The target is a DUF1795 domain-containing protein from Pseudomonadota.

Target sequence: MQNIGEGSLDIPGEWHNRTVNVFTAQGPGVPGLSVTVNRDRLPFQTTLNDYTQQQSHKLAQQLKGWELIDEVSLEVDGRAARQLEFSWETDDAGPVHQVLLCVADGQTLLNLAASFGGRMSEAQVAEAKRILHSFRFAAPEDAGSAASSAA

Starting minibinder sequence: DEEEEDEDDEEAAAAGFSLYAFLIFSALFALGIIDVENATDPAEAVNIFIKFLRRNGGGEDEAELPLLEDAVRRLVEAFMQFPSEEERERRRR

Predicted structure:
Amino acid sequence: MQNIGEGSLDIPGEWHNRTVNVFTAQGPGVPGLSVTVNRDRLPFQTTLNDYTQQQSHKLAQQLKGWELIDEVSLEVDGRAARQLEFSWETDDAGPVHQVLLCVADGQTLLNLAASFGGRMSEAQVAEAKRILHSFRFAAPEDAGSAASSAA
Amino acid sequence: DEEEEDEDDEEAAAAGFSLYAFLIFSALFALGIIDVENATDPAEAVNIFIKFLRRNGGGEDEAELPLLEDAVRRLVEAFMQFPSEEERERRRR
């Protein structure tokens, strides 16, 4: 059983969910805050902290003008999470300011990113973080759906 | 001797590649460069992605650029669900 936002499909659990979600604050093609989500897996024998540290180090080498603004450990819906706030520079499209939230659920890794073309004000960063921190995992089987089946 | 060190480097590079591509992809939406509703041509979206990756890929080897390019192309095609060029030409008629 695998869930999607609108519901669920009876897809075997060993099948890989490759869904990417994209949300934009403005209309299509208009610059603004966006939120994106993908799914990944923690490498074997790698902790969330080790993973995010390794990724942060690589991103610092790969992204021009990289500046790490903040890095914290927290919980999201009872799961361990790491949050990175950083900026980097494009050559012709201006600066990028992102907040990355990596949430571990066992070996499953959920990556959420809030992105903005330009520099976010303190209020904008707070709103971006509020949105990311609002994430909640669906119940293993939605209580309403499971109750109906059991009845 | 080809010891375990080479494997570790490749594993680390692969992991960084995926998150790196994700963050670049995410930035393109925030910059307003990729737009699902404005029917951005899939080939143009891929080219924009590759251009950003090459400019912002820093010290990554040029030997790794083709692998990164393929990964970005597959991500954009799978996510955007763009029709083939043949279908686009038919729709434009």

All structures and effects of sequence changes described here are computed predictions rather than measurements.

In the binder's first helix, F17 has no lasting contact with the target, and S18 only grazes target D40. Is the F17Y/S18R variant predicted to bind more tightly than the starting design?

Yes, more tightly, and it becomes the incumbent, the best design so far and the base for the next step. Y17 rests against target K58, while R18 forms a salt bridge with target D40. A long, positive side chain plausibly suits that aspartate better than a short serine does, but the gain cannot be assigned to either replacement alone.

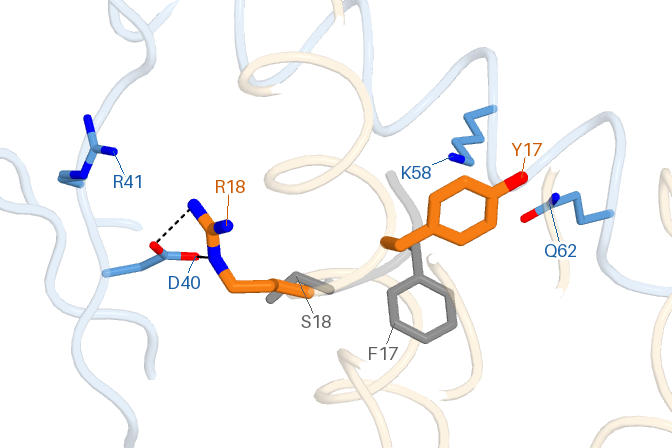
F17Y/S18R beside target D40, R41, K58 and Q62, with old side chains in gray, new ones in orange and target residues in blue. In every panel, a dashed line is a polar contact in that particular model; the text goes by what most predictions agree on, which may be fewer bonds.

Binder G58, in the loop after the third helix, shares a backbone hydrogen bond with target Q62. Is G58K a predicted upgrade over the incumbent for binding?

No, it is a sideways move, and glycine stays. The lysine keeps that bond, adds a hydrogen bond to the backbone of target A60, and lies along target Q62, L63 and K64. Binder F52 meanwhile parts from target T90, so gains and losses may cancel.

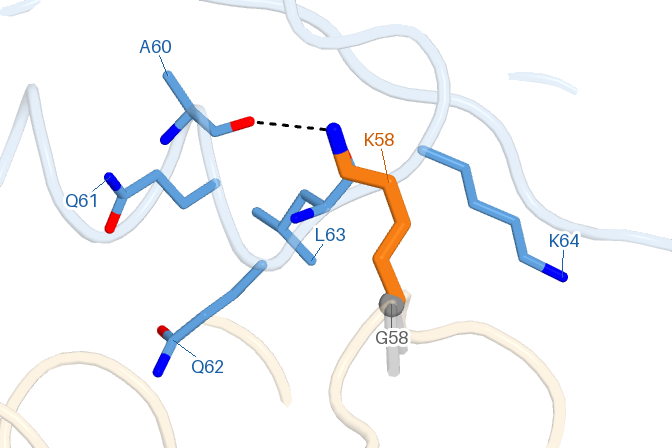
G58K alongside the target stretch from A60 to K64.

The neighboring binder loop residue, G57, only brushes target Q62 and K64. What is the expected binding outcome of G57T?

Probably improved binding, so T57 joins Y17 and R18 in the incumbent. The threonine settles against target L63, and binder N56 gains a hydrogen bond to the backbone of target D92, although binder F52 leaves target W88 and T90. Threonine offers a methyl group to the leucine and is less flexible than glycine, either of which could help.

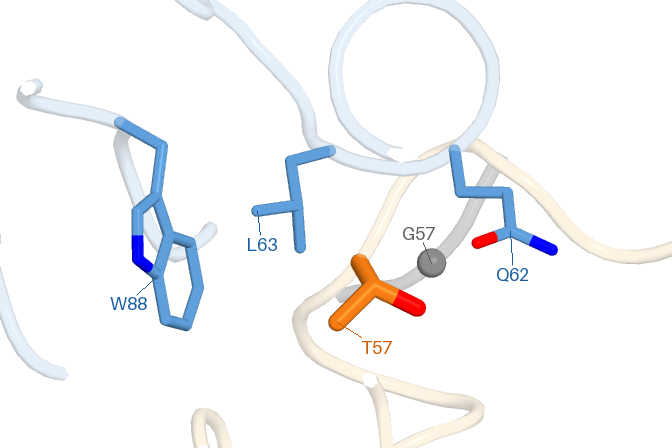
G57T with target Q62, L63 and W88.

Binder F82 sits in a loop beyond the fourth helix and makes no consistent target contact. Is the F82G variant modelled to bind more tightly than the incumbent?

No, less tightly, so F82 is kept. Glycine makes no consistent contact either, and contacts gained elsewhere, such as binder F25 with target V22, do not explain the decline. The phenylalanine may support the binder's own fold.

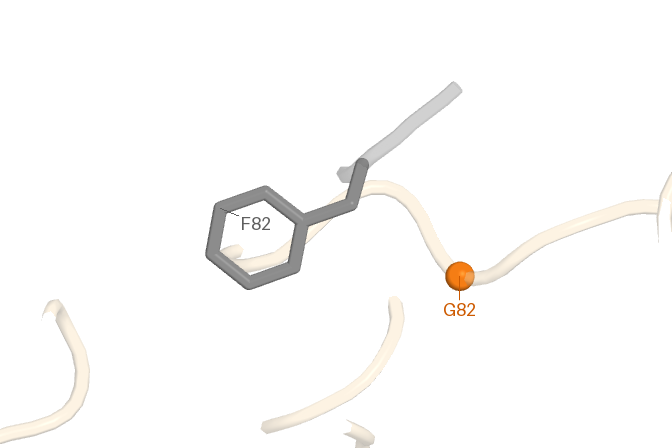
F82G, with the old binder overlaid on the new pose and no target residue near enough to draw.

E11, in the binder's first helix, lightly touches target P43. Is E11V an upgrade over the incumbent for predicted binding?

No, it is a downgrade, and it is dropped. Valine finds no regular partner on the target, though other contacts appear, including binder L19 with target N111. Branching close to the backbone makes valine less suited to a helix than glutamate, which could matter more than the faint contact lost.

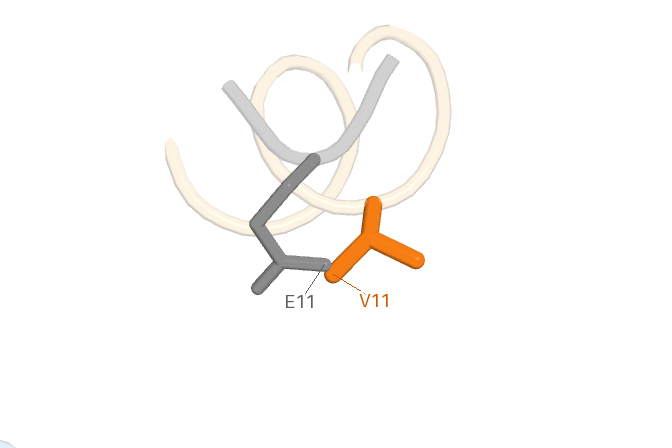
E11V, with the old binder superimposed on the new pose and no target residue within drawing range.

Binder D8, in the first helix, skims target F44, while binder R74, in the fourth, lies near the similarly charged target R18. What is the expected binding outcome of D8Y/R74K?

Probably unchanged binding, so the incumbent stands. Y8 leans on target F44 and hydrogen bonds to its backbone, and K74 just reaches target R18. Lysine retains the positive charge, so any repulsion may persist. The replacements could each matter little, or they could offset one another.

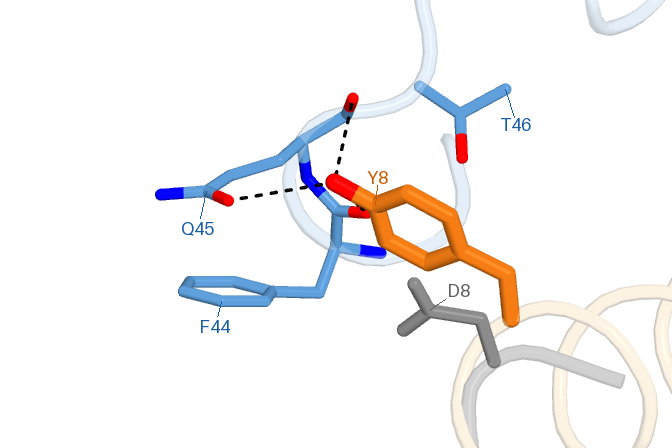
D8Y next to target F44, Q45 and T46.

F25, in the binder's first helix, makes glancing contact with target V20 and V22, as A78 in its fourth helix does with target R18 and V20. Is the F25Y/A78F variant predicted to bind more tightly than the incumbent?

No, far less tightly, and neither replacement is kept. Y25 still only grazes the valines, F78 presses against target R18, and binder F52 regains target T90. These contacts do not account for so large a loss. A hydroxyl in nonpolar surroundings or a ring crowded into an alanine's space might, but this step cannot separate them.

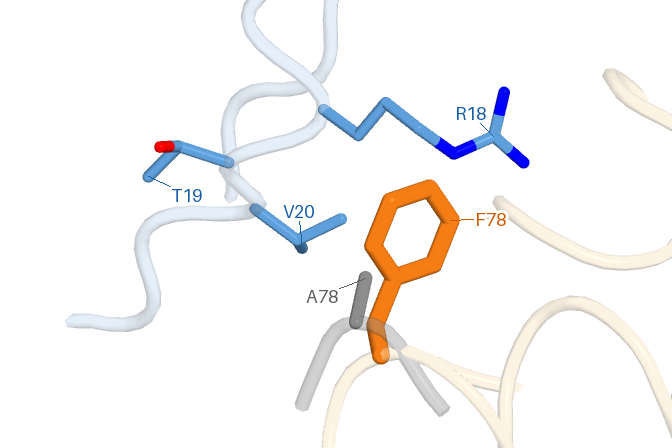
A78F near target R18, T19 and V20.

Also in the binder's fourth helix, L75 lies at the edge of contact with target V20 and N38. Is L75R a computed upgrade over the incumbent for binding?

No, it is a large downgrade, and leucine remains. The arginine brings its positive charge close to target R18, and binder N56 loses its hydrogen bond to the backbone of target D92. Repulsion, together with the removal of a nonpolar side chain near target V20, is a likely cause.

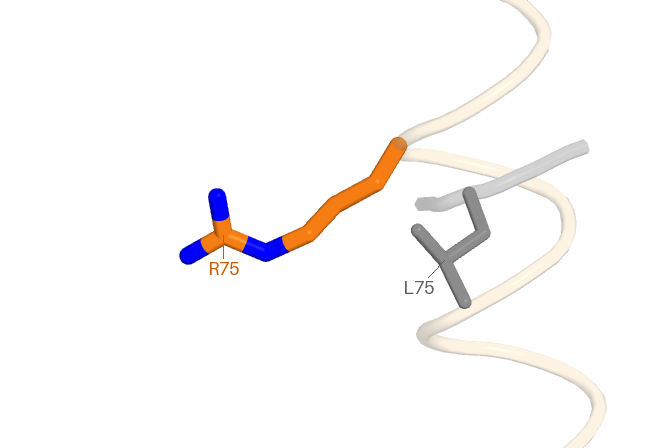
L75R, with the old binder laid over the new pose and no target residue close enough to show.

Binder F29, late in the first helix, lies against V22 and T24 on a target strand. What is the expected binding outcome of F29H?

Probably diminished binding, so F29 stays. Histidine holds on to target V22 but not T24, and among other shifts binder A27 separates from target W88. The smaller, more polar ring probably covers this patch less well.

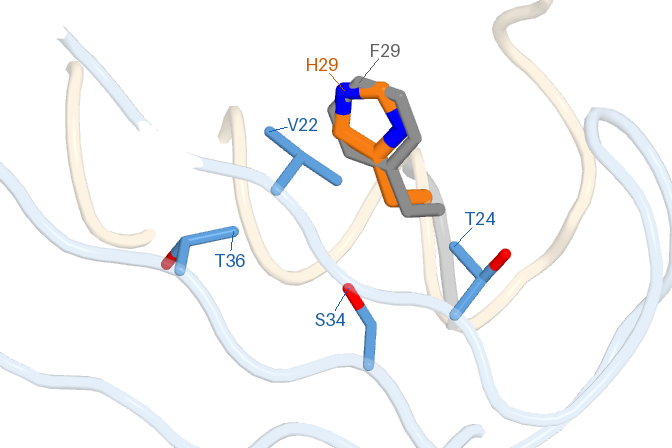
F29H with target V22, T24, S34 and T36.

Binder G32, in the loop after the first helix, brushes target G29, V30 and P31, and binder I34, in the second helix, rests on target G29. Is the G32S/I34Y variant expected to bind more tightly than the incumbent?

No, less tightly, and the pair is set aside. S32 fits against that target loop and hydrogen bonds to its backbone at G29 and V30. However, Y34 has no stable contact, and binder F29 loses target T24. Losing either the isoleucine's packing or the glycine's flexibility could outweigh the new bonds.

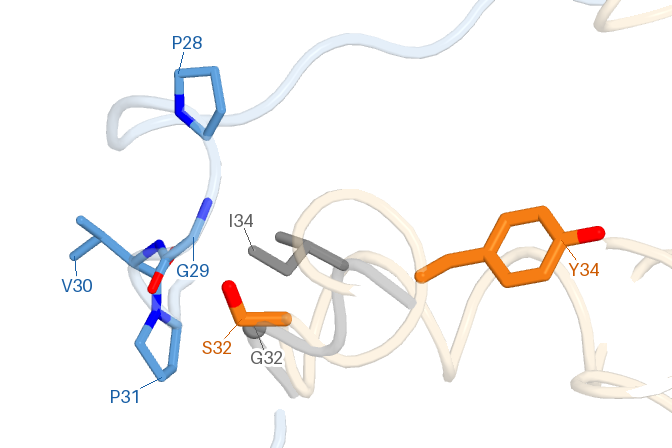
G32S/I34Y beside target P28, G29, V30 and P31.

Binder A30, in the first helix, nestles against target S115 and F116 and shares a backbone hydrogen bond with target G32. Binder N56, in the third, touches target T90 and hydrogen bonds with target D91 and D92. Is A30P/N56E a predicted upgrade for binding?

No, it is a downgrade, leaving the incumbent in place. P30 trades the alanine's contacts for target S34, and binder L31 loses target A93 and V96. E56 retains target T90 and the bond to D91, but puts a negative charge beside both aspartates. Proline may distort the helix and glutamate may be repelled, with the share of each unknown.

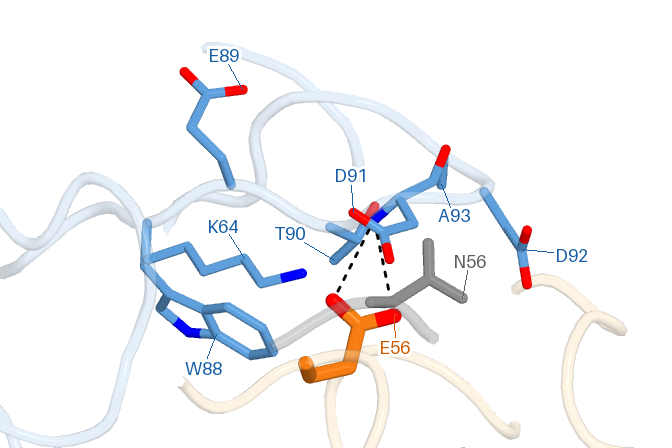
N56E among target K64 and the stretch from W88 to A93.

R55, in the binder's third helix, forms a salt bridge with target D92. What is the expected binding outcome of R55V?

Probably diminished binding, so arginine is retained. Valine scarcely reaches target D91 and D92 and cannot pair with their charges. With no other contacts changing, the missing salt bridge to this acidic loop is the simplest explanation.

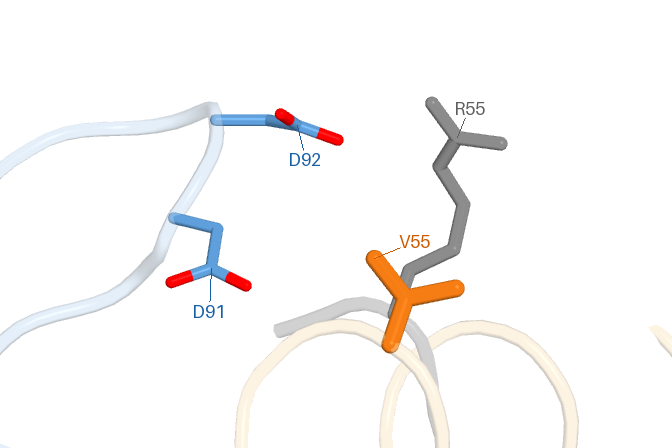
R55V opposite target D91 and D92.

Binder loop residue G32 still makes only faint contact with target G29, V30 and P31. Is the G32L variant computed to bind more tightly than the incumbent?

No, far less tightly, and it is discarded. Leucine lies against those same residues, but binder A30 loses its backbone hydrogen bond with target G32, binder F29 leaves target T24, and binder N56 loses its bond to the backbone of target D92. As the serine-containing variant also fares worse, this turn may need glycine's small size or backbone freedom.

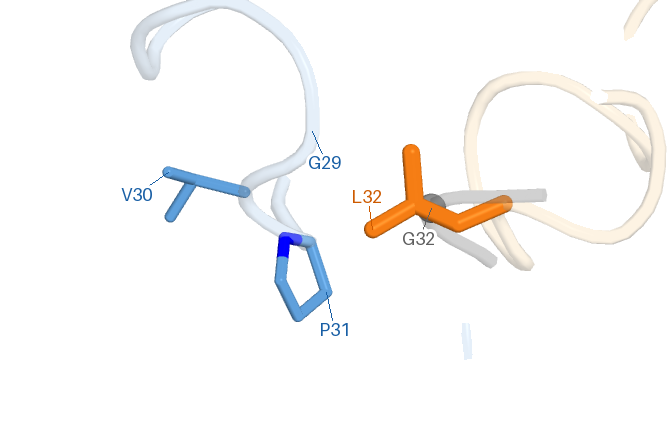
G32L beside target G29, V30 and P31.

In the first helix, binder R18 forms its salt bridge with target D40, and binder F22 sits on target strand residues T36, V37, N38, N111 and A113. Is R18G/F22W an upgrade over the incumbent for modelled binding?

No, it is a large downgrade, so R18 and F22 remain. G18 loses the salt bridge and merely grazes target N38. W22 keeps the phenylalanine's partners and adds target L100 and L112. The lost charge pair, a helix loosened by glycine or an oversized ring could each contribute, and neither replacement is tested alone.

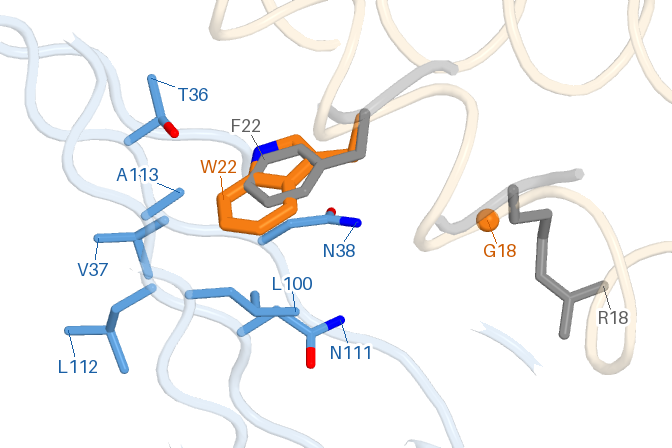
R18G/F22W with target T36, V37, N38, L100, N111, L112 and A113.

With T57 now beside it, binder loop residue G58 only skims target Q62 and K64. What is the expected binding outcome of G58K in this setting?

Probably improved binding, and K58 enters the incumbent. As before, the lysine hydrogen bonds to the backbone of target A60, pairs backbones with target Q62, and lies along target Q62, L63 and K64. Elsewhere, binder L19 reaches target N111, binder Y20 meets target K58, and binder A30 gains a backbone hydrogen bond with target G117, while binder A27 leaves target W88.

Only G57T distinguishes this background from the one where G58K makes no difference. Threonine may position the loop to benefit from lysine, which here also restores a backbone bond that glycine no longer makes.

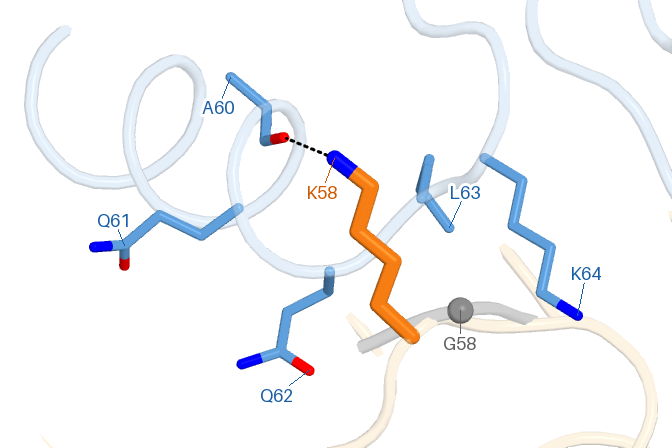
G58K with target A60, Q61, Q62, L63 and K64.

G16, in the binder's first helix, is in marginal contact with target Q55 and K58. Is the G16D variant predicted to bind more tightly than the incumbent?

No, less tightly, so glycine is kept. Aspartate touches target K58 without forming a salt bridge. Binder A15 loses target P43, and the backbone of binder S26 loses a hydrogen bond to target S34. Making room for a side chain may nudge the helix out of position.

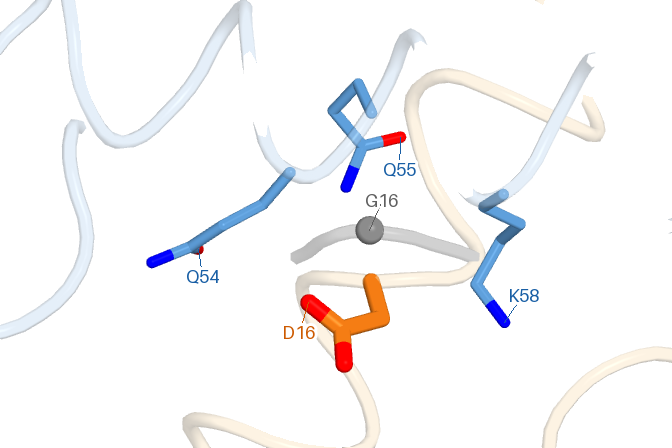
G16D near target Q54, Q55 and K58.

Binder A15, in the same helix, sits against target P43. Is A15Q an expected upgrade over the incumbent for binding?

No, it is a large downgrade, and alanine stays. Glutamine only brushes target P43. Binder A30 loses its backbone bond with target G117 and binder K58 parts from target L63, despite new contacts elsewhere with target P28 and T90. A methyl group seems to fit against the proline in a way that a long, polar side chain does not.

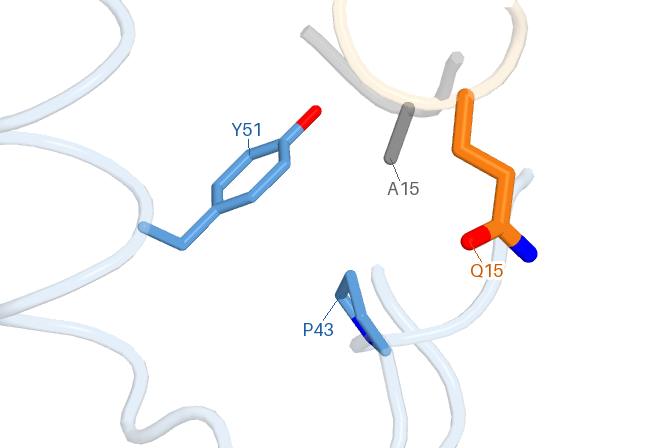
A15Q beside target P43 and Y51.

The best design overall carries F17Y/S18R/G57T/G58K. It is predicted to bind far better than the starting design, and its interface is modelled with confidence.

Final sequence: DEEEEDEDDEEAAAAGYRLYAFLIFSALFALGIIDVENATDPAEAVNIFIKFLRRNTKGEDEAELPLLEDAVRRLVEAFMQFPSEEERERRRR

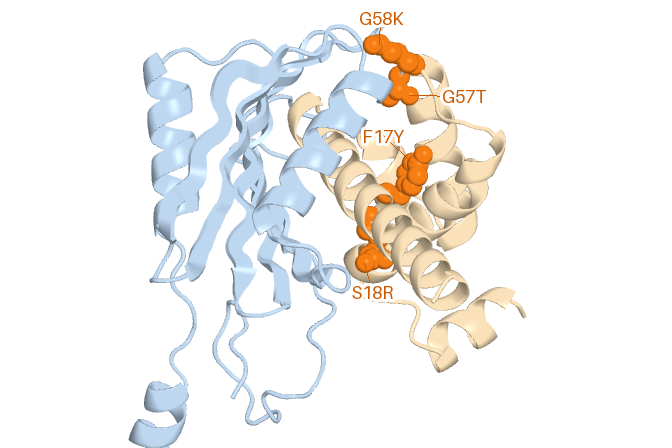
The whole final complex, with the target in pale blue, the binder in pale orange and side chains that differ from the start as orange spheres.

Against this target, the predictions favor a binder helix with a largely nonpolar face. Binder L19, Y20 and L23 meet the target helix spanning Y51 to Q62, while binder F22, I24, A27 and F29 cover its strands. Binder S26 and A30 supply hydrogen bonds, and binder L75 and F79 add nonpolar contact with target V20 and V22. Of these binder positions, only F29 and L75 are tested singly, and both do better than their polar substitutes.

Around that face, the predictions favor arginine at binder positions 18 and 55, facing target D40 and D92, although R18's gain is seen only together with Y17. They also favor threonine at binder position 57 combined with lysine at 58, beside target Q62 to K64. Small residues are preferred at binder A15, G16 and G32, and binder E11 and F82 are worth keeping despite little or no direct contact.

The predictions argue against adding positive charge near target R18, and against the combinations F25Y/A78F, G32S/I34Y, A30P/N56E and R18G/F22W. Extra contacts alone are a poor guide, since a larger side chain can touch more of the target while predicted binding falls.